Client: The target is a bacterial NIPSNAP domain-containing protein: MFYRKKTYQVKSEFVSTFNKHFNQNLLPTQIKHGSRLVGRWMTNDQDGLVEIFAIWEYDSYGSYVQIEEEVRGDRAHVKRVKDWYDRHGGRDYVISKQLVSVNDEEIYSTVER

The starting antibody Fv is: VH: QVQLQQSGPELVRPGASVKMSCKASGYTSTLYFMHWVKQRPGQALEWIGMIFPAAGIVTLNQKFRGKATLNVDKSSNTAYMQLSSLTSEDSAVYYCARQQRKIDYWGQGTTLTVSS VL: DIQMTQSPASLSASVGETVTITCRASENIKTRLTWYQQKQGKSPQLLVYNANKLAEGVPSRFSGSGSGTQFSLKINSLQPEDFGGYFCQHSYGDPYTFGGGTKLEVK

Structure prediction before any mutation:
Amino acid sequence: MFYRKKTYQVKSEFVSTFNKHFNQNLLPTQIKHGSRLVGRWMTNDQDGLVEIFAIWEYDSYGSYVQIEEEVRGDRAHVKRVKDWYDRHGGRDYVISKQLVSVNDEEIYSTVER
Amino acid sequence: QVQLQQSGPELVRPGASVKMSCKASGYTSTLYFMHWVKQRPGQALEWIGMIFPAAGIVTLNQKFRGKATLNVDKSSNTAYMQLSSLTSEDSAVYYCARQQRKIDYWGQGTTLTVSS
Amino acid sequence: DIQMTQSPASLSASVGETVTITCRASENIKTRLTWYQQKQGKSPQLLVYNANKLAEGVPSRFSGSGSGTQFSLKINSLQPEDFGGYFCQHSYGDPYTFGGGTKLEVK
């Protein structure tokens, strides 16, 4: 098993918009190409910021690489994401002003199976 | 355990519509695709399309545009397919199938007979 | 659309023999190929996914191989329960398509 954790620090006023984008545009494409969502959670508001994170499961690092390549090559998905950014001020604006920080890291299980 | 229970056989006239169901149990069905597949004797299986229940996102095979409509009722974990303007070419067994990582569970099939 | 060409369409074999069924994709589908078994009057059952990964509960006498455009399903030492239909499917892009199937019959 190979695991990834993706974490965002999101402006509170953008949380609903970002969660809708994830559910409608990002999650279906990830599932279509073979990613498994362990879960996605958010914390309480702290000074106008909300932490949102997801844990993803893959059969192997090789599977992860292949799935990421397929997602990047999914033209309908790429267009839907670009159109979404364009409606919300453009990618540079959203990345710098609404998704204040982003972290994507490999993580490891600490529980024996 | 995962189960996909499909509605019973249908006998319908040409030109009518039919709505068949696929009830999912034994897993969290809203986060995984539900596929629909057509099987006629002596022909290759045909992929009709898929629905992602959590978002209601549908992808259809272009061959089934205007023929098939996919829906889901999340509260009952039930996927639906409606076939319209039926002809004898629509007589087939129709399967629903779940996609976890791959299509791994299939319903028992619904037989549709379109007869004058 | 990606076409899946499956061969042979029909195959006769005896219990204990080893058989191989092939699928060819009209385009590179990497390893996004699945094998199913379908007994007459039954729904399909998953055998192999991602070209070479055995589904849970499938006997080790089944194996899949290949990548790109050329794929095989091998059944070692056929058992009586192995006779029936087999078909491949790709999941590389839309629409998903199926091979024409192989009917494996007892000789």

Consultant: Every structure and binding outcome here is computed rather than measured.

Client: Numbering sequentially along each chain, is asparagine in place of light-chain Tyr96 a gain-of-affinity substitution?

Consultant: No, predicted affinity is essentially unchanged, so the starting design remains the parent. This CDR-L3 tyrosine only grazes target Lys32, and asparagine finds no lasting partner. Heavy-chain Gln99 also loses its hydrogen bond to that lysine's backbone, at no evident cost.

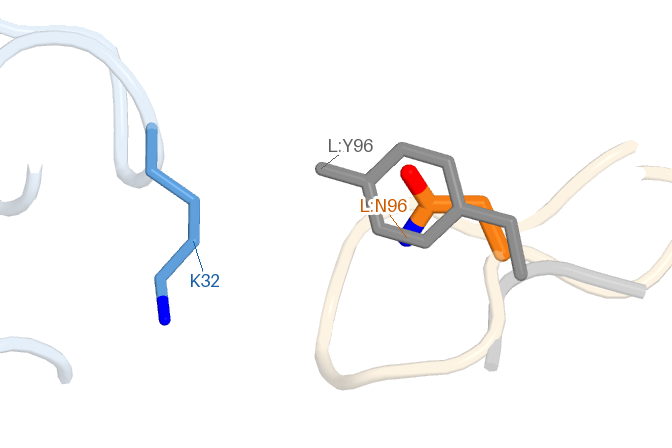
Asparagine in place of light-chain Tyr96 near target Lys32, with the old side chain gray, the new one orange and target residues blue. Dashes in these pictures mark polar contacts in a single prediction; the discussion ignores those that don't recur across predictions.

Client: Should I expect glycine in place of heavy-chain Arg101 to boost binding?

Consultant: Yes, a boost is predicted, and this becomes the parent. The CDR-H3 arginine forms a salt bridge with target Asp59 but lies against target Arg36, another positive charge. Glycine instead makes a backbone-to-backbone hydrogen bond with target Ile31. Less repulsion and a closer approach probably outweigh the lost bridge.

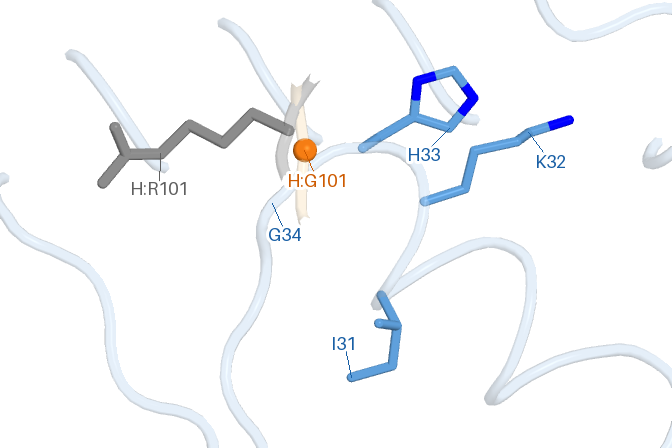
Glycine in place of heavy-chain Arg101, with the old binder overlaid on the new pose, near target Ile31 through Gly34.

Client: Do glutamate in place of heavy-chain Gln99 and arginine in place of light-chain Lys53 strengthen the hold on the target?

Consultant: No, modelled binding gets weaker, and the parent stays. In CDR-H3, glutamate loses the glutamine's hydrogen bond to the target Lys32 backbone. In CDR-L2, arginine trades a faint contact with target Gln66 for faint ones with Asp59, Ser60 and Ser63. Neither mutation can be blamed separately.

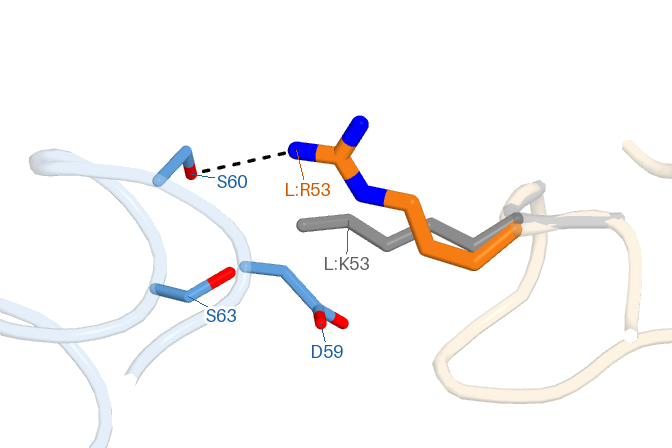
Arginine in place of light-chain Lys53, with the old binder overlaid, near target Asp59, Ser60 and Ser63.

Client: Are serine in place of heavy-chain Gly101 and glutamate in place of light-chain Tyr92 a gain-of-affinity pair?

Consultant: No, they reduce predicted affinity and are dropped. Serine rests against target Gly34 and Arg36 but lacks glycine's backbone bond to target Ile31. In CDR-L3, a tyrosine with no stable contact becomes a negative charge near target Glu70. Either the lost bond or the repulsion could be responsible.

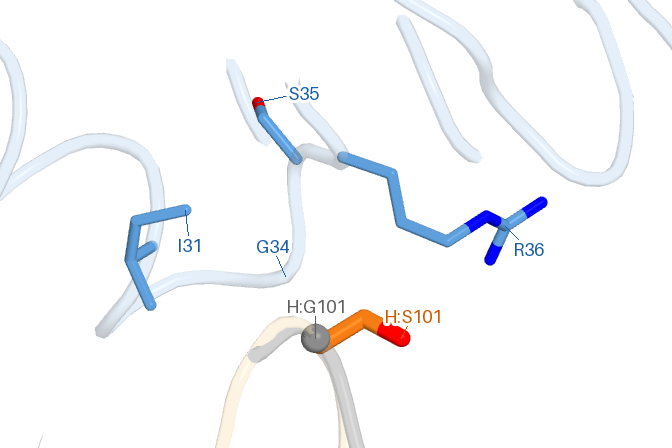
Serine in place of heavy-chain Gly101, with the old binder overlaid, near target Ile31, Gly34, Ser35 and Arg36.

Client: Should I expect methionine in place of heavy-chain Phe52 to boost binding?

Consultant: No, expect a decline, so phenylalanine stays. Both side chains reach from CDR-H2 to target Leu27, Pro28 and Ile31, so the contacts alone don't explain it. A rigid ring may cover this hydrophobic helical patch better than a flexible chain.

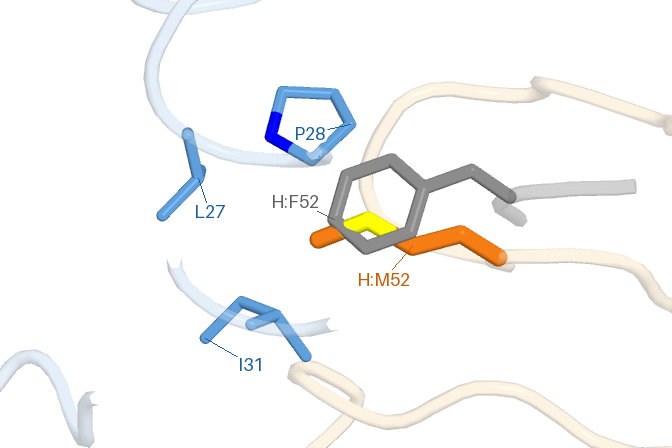
Methionine in place of heavy-chain Phe52, near target Leu27, Pro28 and Ile31.

Client: Does threonine in place of heavy-chain Gly101 strengthen the hold?

Consultant: No, computed binding stays roughly where it was, and the parent keeps glycine. Threonine exchanges the bond to target Ile31 for hydrogen bonds to target Arg36 and the Gly34 backbone. Heavy-chain Gln99 now bonds to the target Ile31 backbone, and heavy-chain Gln100 meets target Arg36, which plausibly evens the trade.

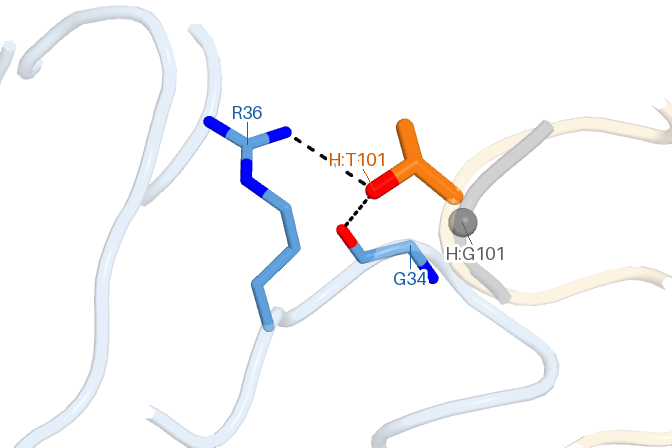
Threonine in place of heavy-chain Gly101, with the old binder overlaid, near target Gly34 and Arg36.

Client: Is tyrosine in place of light-chain Arg32 a gain-of-affinity substitution?

Consultant: Yes, predicted affinity improves, giving a new parent. Both CDR-L1 residues lie against target Glu70. The new contacts appear at heavy-chain Gln100, which settles against target Ile31 and Arg36 and hydrogen-bonds to the Ser35 backbone. Tyrosine may therefore help indirectly, by letting CDR-H3 seat better.

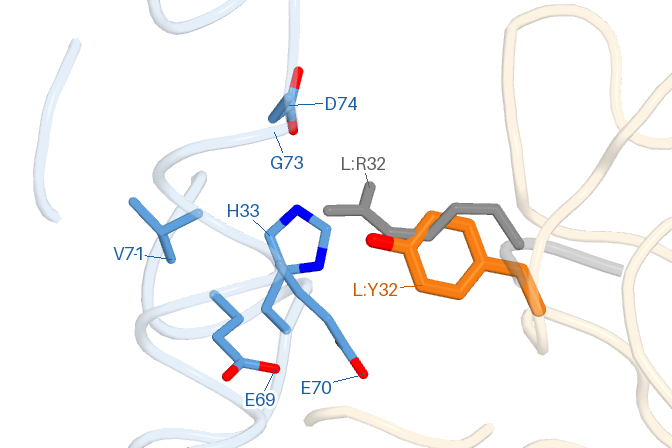
Tyrosine in place of light-chain Arg32, near target His33, Glu70, Gly73 and Asp74.

Client: Should I expect leucine in place of heavy-chain Phe33 to boost binding?

Consultant: Yes, a boost is predicted, and leucine is carried forward. The CDR-H1 phenylalanine covers target Pro28, Ile31 and Lys32, whereas leucine keeps only Lys32. However, heavy-chain Leu31 now reaches target Ile31, and heavy-chain Gln99 leans on target Lys32, although heavy-chain Gln100 leaves target Arg36. The benefit may come from this repacking of neighbors.

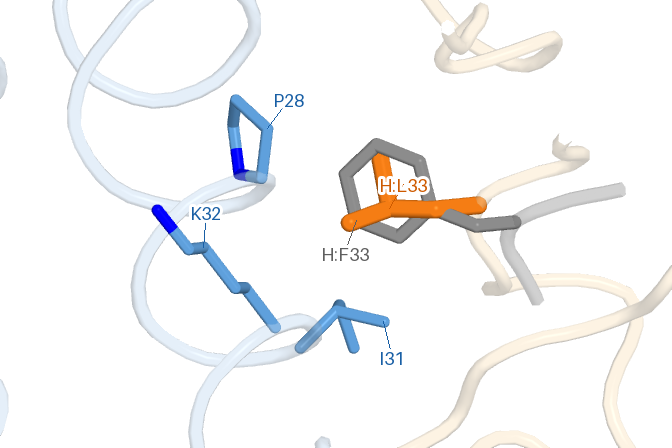
Leucine in place of heavy-chain Phe33, near target Pro28, Ile31 and Lys32.

Client: Do valine in place of heavy-chain Ile57, asparagine in place of light-chain Lys30 and alanine in place of light-chain Tyr92 strengthen the hold?

Consultant: Yes, they strengthen modelled binding, and all three enter the parent. Before and after, the CDR-H2 residue touches target Gln24, the CDR-L1 residue has no stable partner, and the CDR-L3 residue skims target Arg75. Heavy-chain Ala55 gains contact with target Asn23, but that explains little, and no single mutation earns the credit.

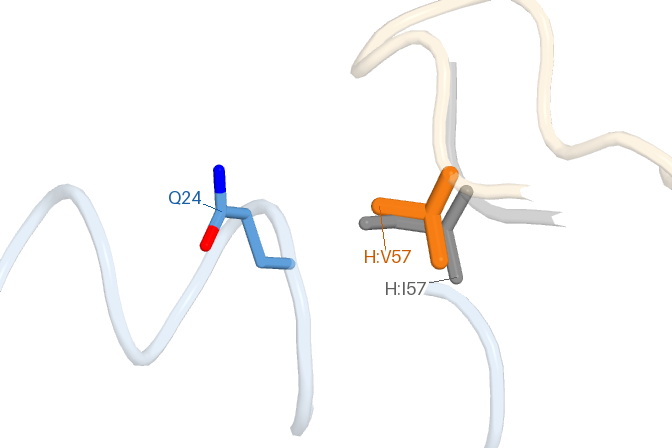
Valine in place of heavy-chain Ile57, near target Gln24.

Client: Is there an affinity gain from phenylalanine in place of heavy-chain Leu33, phenylalanine in place of light-chain Tyr32 and arginine in place of light-chain Lys53?

Consultant: No, predicted affinity falls, so the parent stands. The heavy-chain ring adds target Ile31 to its position's contacts, and arginine hydrogen-bonds to target Gln66, which lysine only brushes. But the light-chain ring, lacking a hydroxyl, loses the bond to the target Glu70 backbone, and heavy-chain Leu31 leaves target Leu37. Those losses may dominate, though the mutations' effects aren't separated.

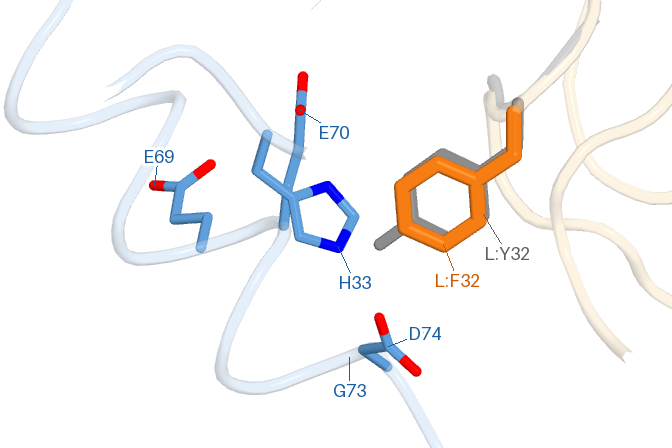
Phenylalanine in place of light-chain Tyr32, near target His33, Glu70, Gly73 and Asp74.

Client: Should I expect asparagine in place of light-chain Tyr32 to boost binding?

Consultant: No, expect no real change, and tyrosine stays. Asparagine gives up the packing and backbone hydrogen bond at target Glu70, hardly reaching it or target His33. The contacts don't explain this tolerance, which cautions against calling the tyrosine's bond essential.

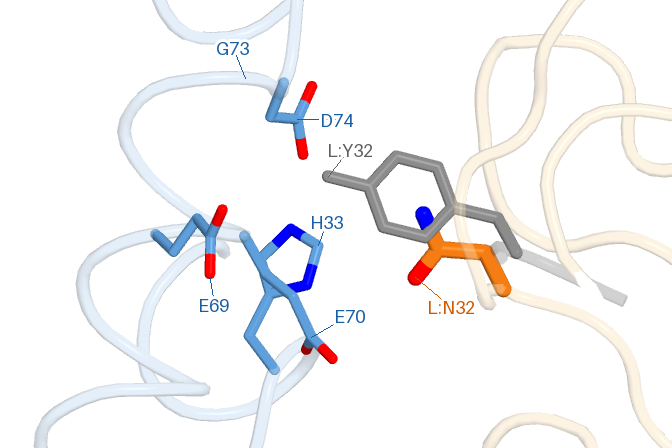
Asparagine in place of light-chain Tyr32, near target His33, Glu70, Gly73 and Asp74.

Client: Do phenylalanine in place of heavy-chain Leu33 and valine in place of light-chain Pro95 strengthen the hold?

Consultant: Yes, computed binding strengthens, and this design becomes the parent. Leucine here touches target Pro28 and Lys32, and phenylalanine adds Ile31. Heavy-chain Leu31 gains target Leu27, and heavy-chain Gln100 gains target Ile31 and Gly34, while heavy-chain Gln99 stops leaning on target Lys32. In CDR-L3, neither proline nor valine holds a target contact, so any effect there is presumably through loop shape. The gain belongs to the pair.

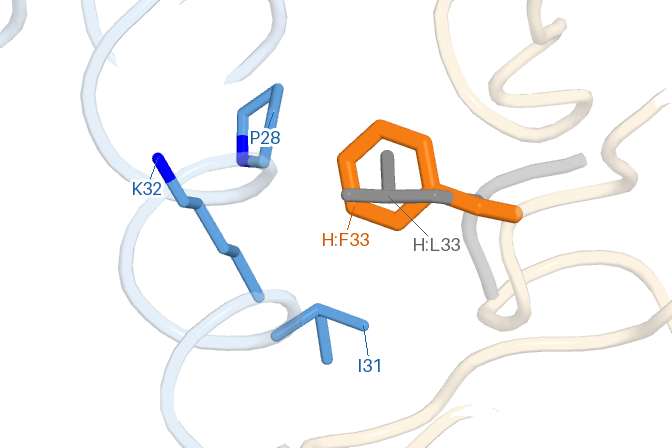
Phenylalanine in place of heavy-chain Leu33, near target Pro28, Ile31 and Lys32.

Client: Is valine in place of heavy-chain Phe33 a gain-of-affinity substitution?

Consultant: No, it reduces predicted affinity and isn't kept. Valine only grazes target Pro28 and Ile31 and misses Lys32. Backbone bonds to target Gly34 and Gly73, from heavy-chain Gln100 and light-chain Asn30 respectively, also vanish. Despite a new salt bridge from light-chain Asp94 to target Lys32, valine seems too short for this site.

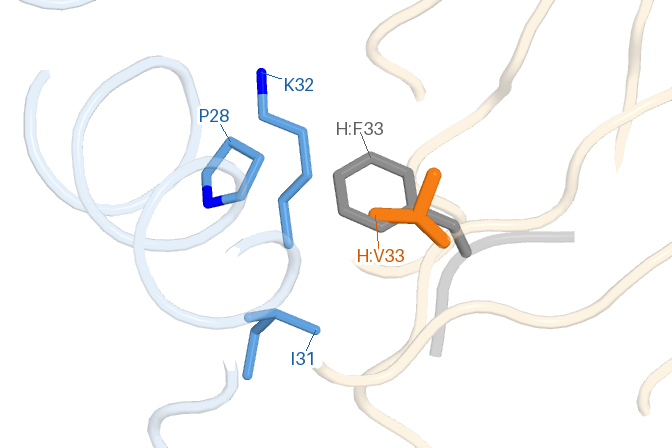
Valine in place of heavy-chain Phe33, near target Pro28, Ile31 and Lys32.

Client: In this parent, should I expect leucine in place of heavy-chain Phe33 to boost binding?

Consultant: No, expect about the same binding, so phenylalanine remains. Leucine keeps only target Lys32, and several neighboring contacts lapse, but heavy-chain Gln99 and light-chain Tyr96 close in on that lysine, perhaps compensating. Leucine's earlier advantage apparently depends on context. The tie also hints that light-chain Val95 contributes to the gain it shares with phenylalanine.

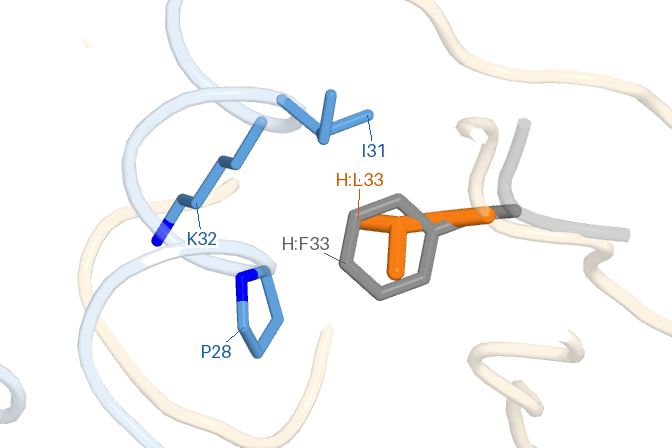
Leucine in place of heavy-chain Phe33, near target Pro28, Ile31 and Lys32.

Client: Does leucine in place of heavy-chain Gly101 strengthen the hold?

Consultant: No, modelled binding gets weaker, and glycine stays. Leucine touches target His33 and Gly34 but loses the backbone bond to Ile31. Heavy-chain Gln99 and Gln100 also lose their bonds to the backbone of target Lys32 and Gly34. Its bulk probably props CDR-H3 away from this stretch.

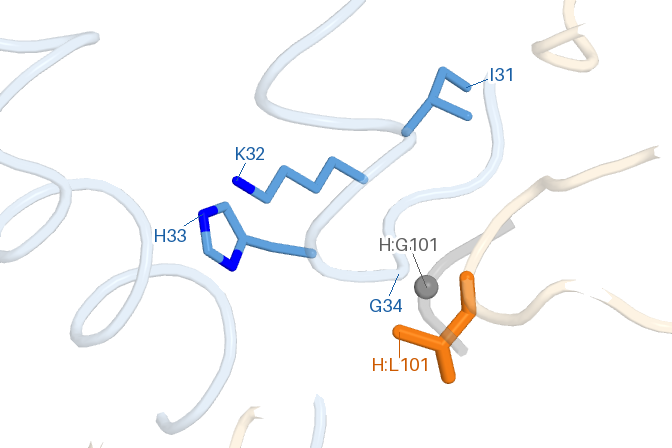
Leucine in place of heavy-chain Gly101, near target Ile31 through Gly34.

Client: Is methionine in place of light-chain Gly93 a gain-of-affinity substitution?

Consultant: No, predicted affinity is about the same, and the parent stands. This CDR-L3 glycine hydrogen-bonds through its backbone to target Lys32, whereas methionine merely brushes target Lys32, Arg75 and Ala76. That bond appears dispensable, and the longer side chain finds no snug fit.

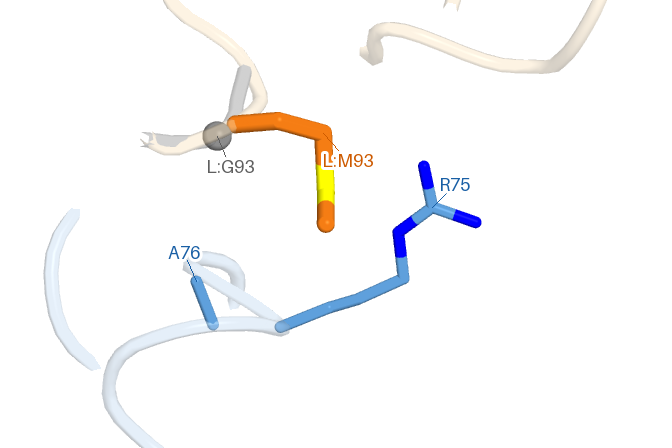
Methionine in place of light-chain Gly93, near target Arg75 and Ala76.

Client: Should I expect tyrosine in place of heavy-chain Phe33 and glutamate in place of light-chain Tyr32 to boost binding?

Consultant: No, expect a decline, and neither is kept. The heavy-chain tyrosine preserves the ring's contacts and adds a hydrogen bond to the target Pro28 backbone. In this parent, light-chain Tyr32 nestles against target His33, Glu70, Gly73 and Asp74, bonding to the backbone of the last three. Glutamate forfeits that and puts like charge beside target Glu70, making it the likelier, though unproven, cause.

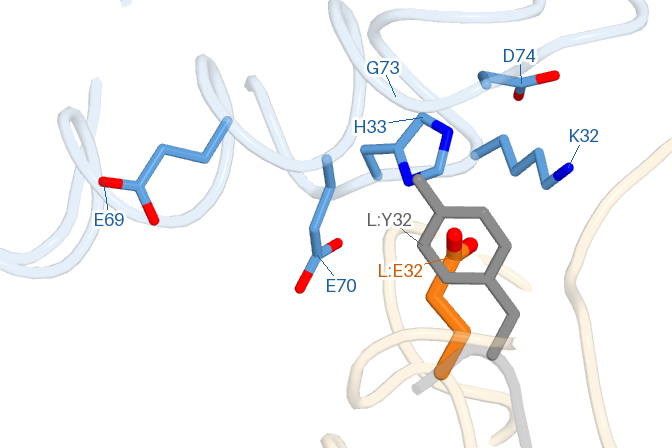
Glutamate in place of light-chain Tyr32, near target His33, Glu70, Gly73 and Asp74.

Client: Do isoleucine in place of heavy-chain Val57 and tyrosine in place of light-chain Asn50 strengthen the hold?

Consultant: No, computed binding stays roughly level, and the parent is retained. Isoleucine touches target Gln24 as valine does, while heavy-chain Ala55 loses target Asn23. In CDR-L2, tyrosine swaps a hydrogen bond to target Glu70 for packing against it and Gln66, seemingly an even exchange overall.

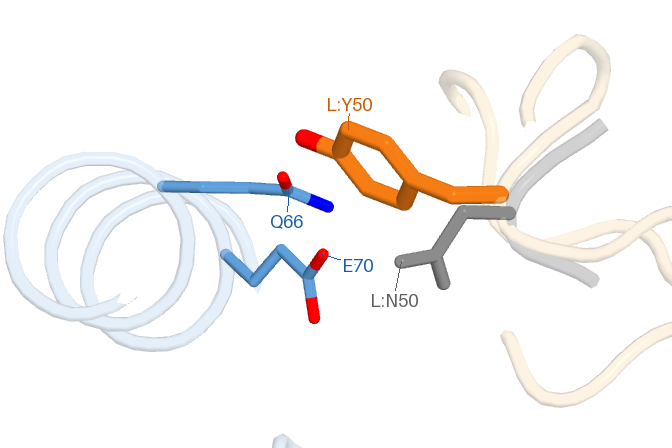
Tyrosine in place of light-chain Asn50, near target Gln66 and Glu70.

Client: Which design is best overall?

Consultant: The current parent, which has a confidently modelled interface and is predicted to bind far better than the start: VH: QVQLQQSGPELVRPGASVKMSCKASGYTSTLYFMHWVKQRPGQALEWIGMIFPAAGVVTLNQKFRGKATLNVDKSSNTAYMQLSSLTSEDSAVYYCARQQGKIDYWGQGTTLTVSS VL: DIQMTQSPASLSASVGETVTITCRASENINTYLTWYQQKQGKSPQLLVYNANKLAEGVPSRFSGSGSGTQFSLKINSLQPEDFGGYFCQHSAGDVYTFGGGTKLEVK

It carries heavy-chain Val57 and Gly101, and light-chain Asn30, Tyr32, Ala92 and Val95.

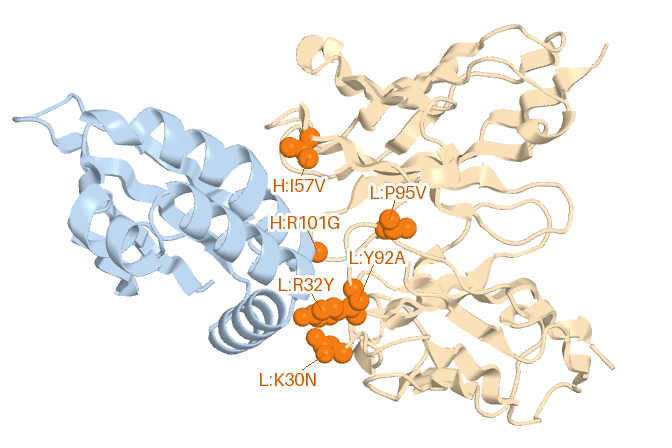
The whole final complex, with the target pale blue, the binder pale orange and side chains that differ from the start as orange spheres.

Client: What does this target want from a binder?

Consultant: The predictions favor hydrophobic cover for target Leu27, Pro28, Ile31 and Lys32. That means phenylalanine over methionine at heavy-chain 52, and phenylalanine or leucine over valine at heavy-chain 33.

They also favor CDR-H3 lying close enough to hydrogen-bond to the target backbone from Ile31 to Ser35, using heavy-chain Gln99, Gln100 and a compact residue at 101. Glycine or threonine suits that position, while arginine and leucine are best avoided.

At light-chain 32, facing target Glu70, they prefer a neutral polar side chain: tyrosine beats arginine, and asparagine does about as well as tyrosine. Glutamate near target Glu70, at light-chain 32 or 92, looks unfavorable, though that evidence comes only from paired mutations.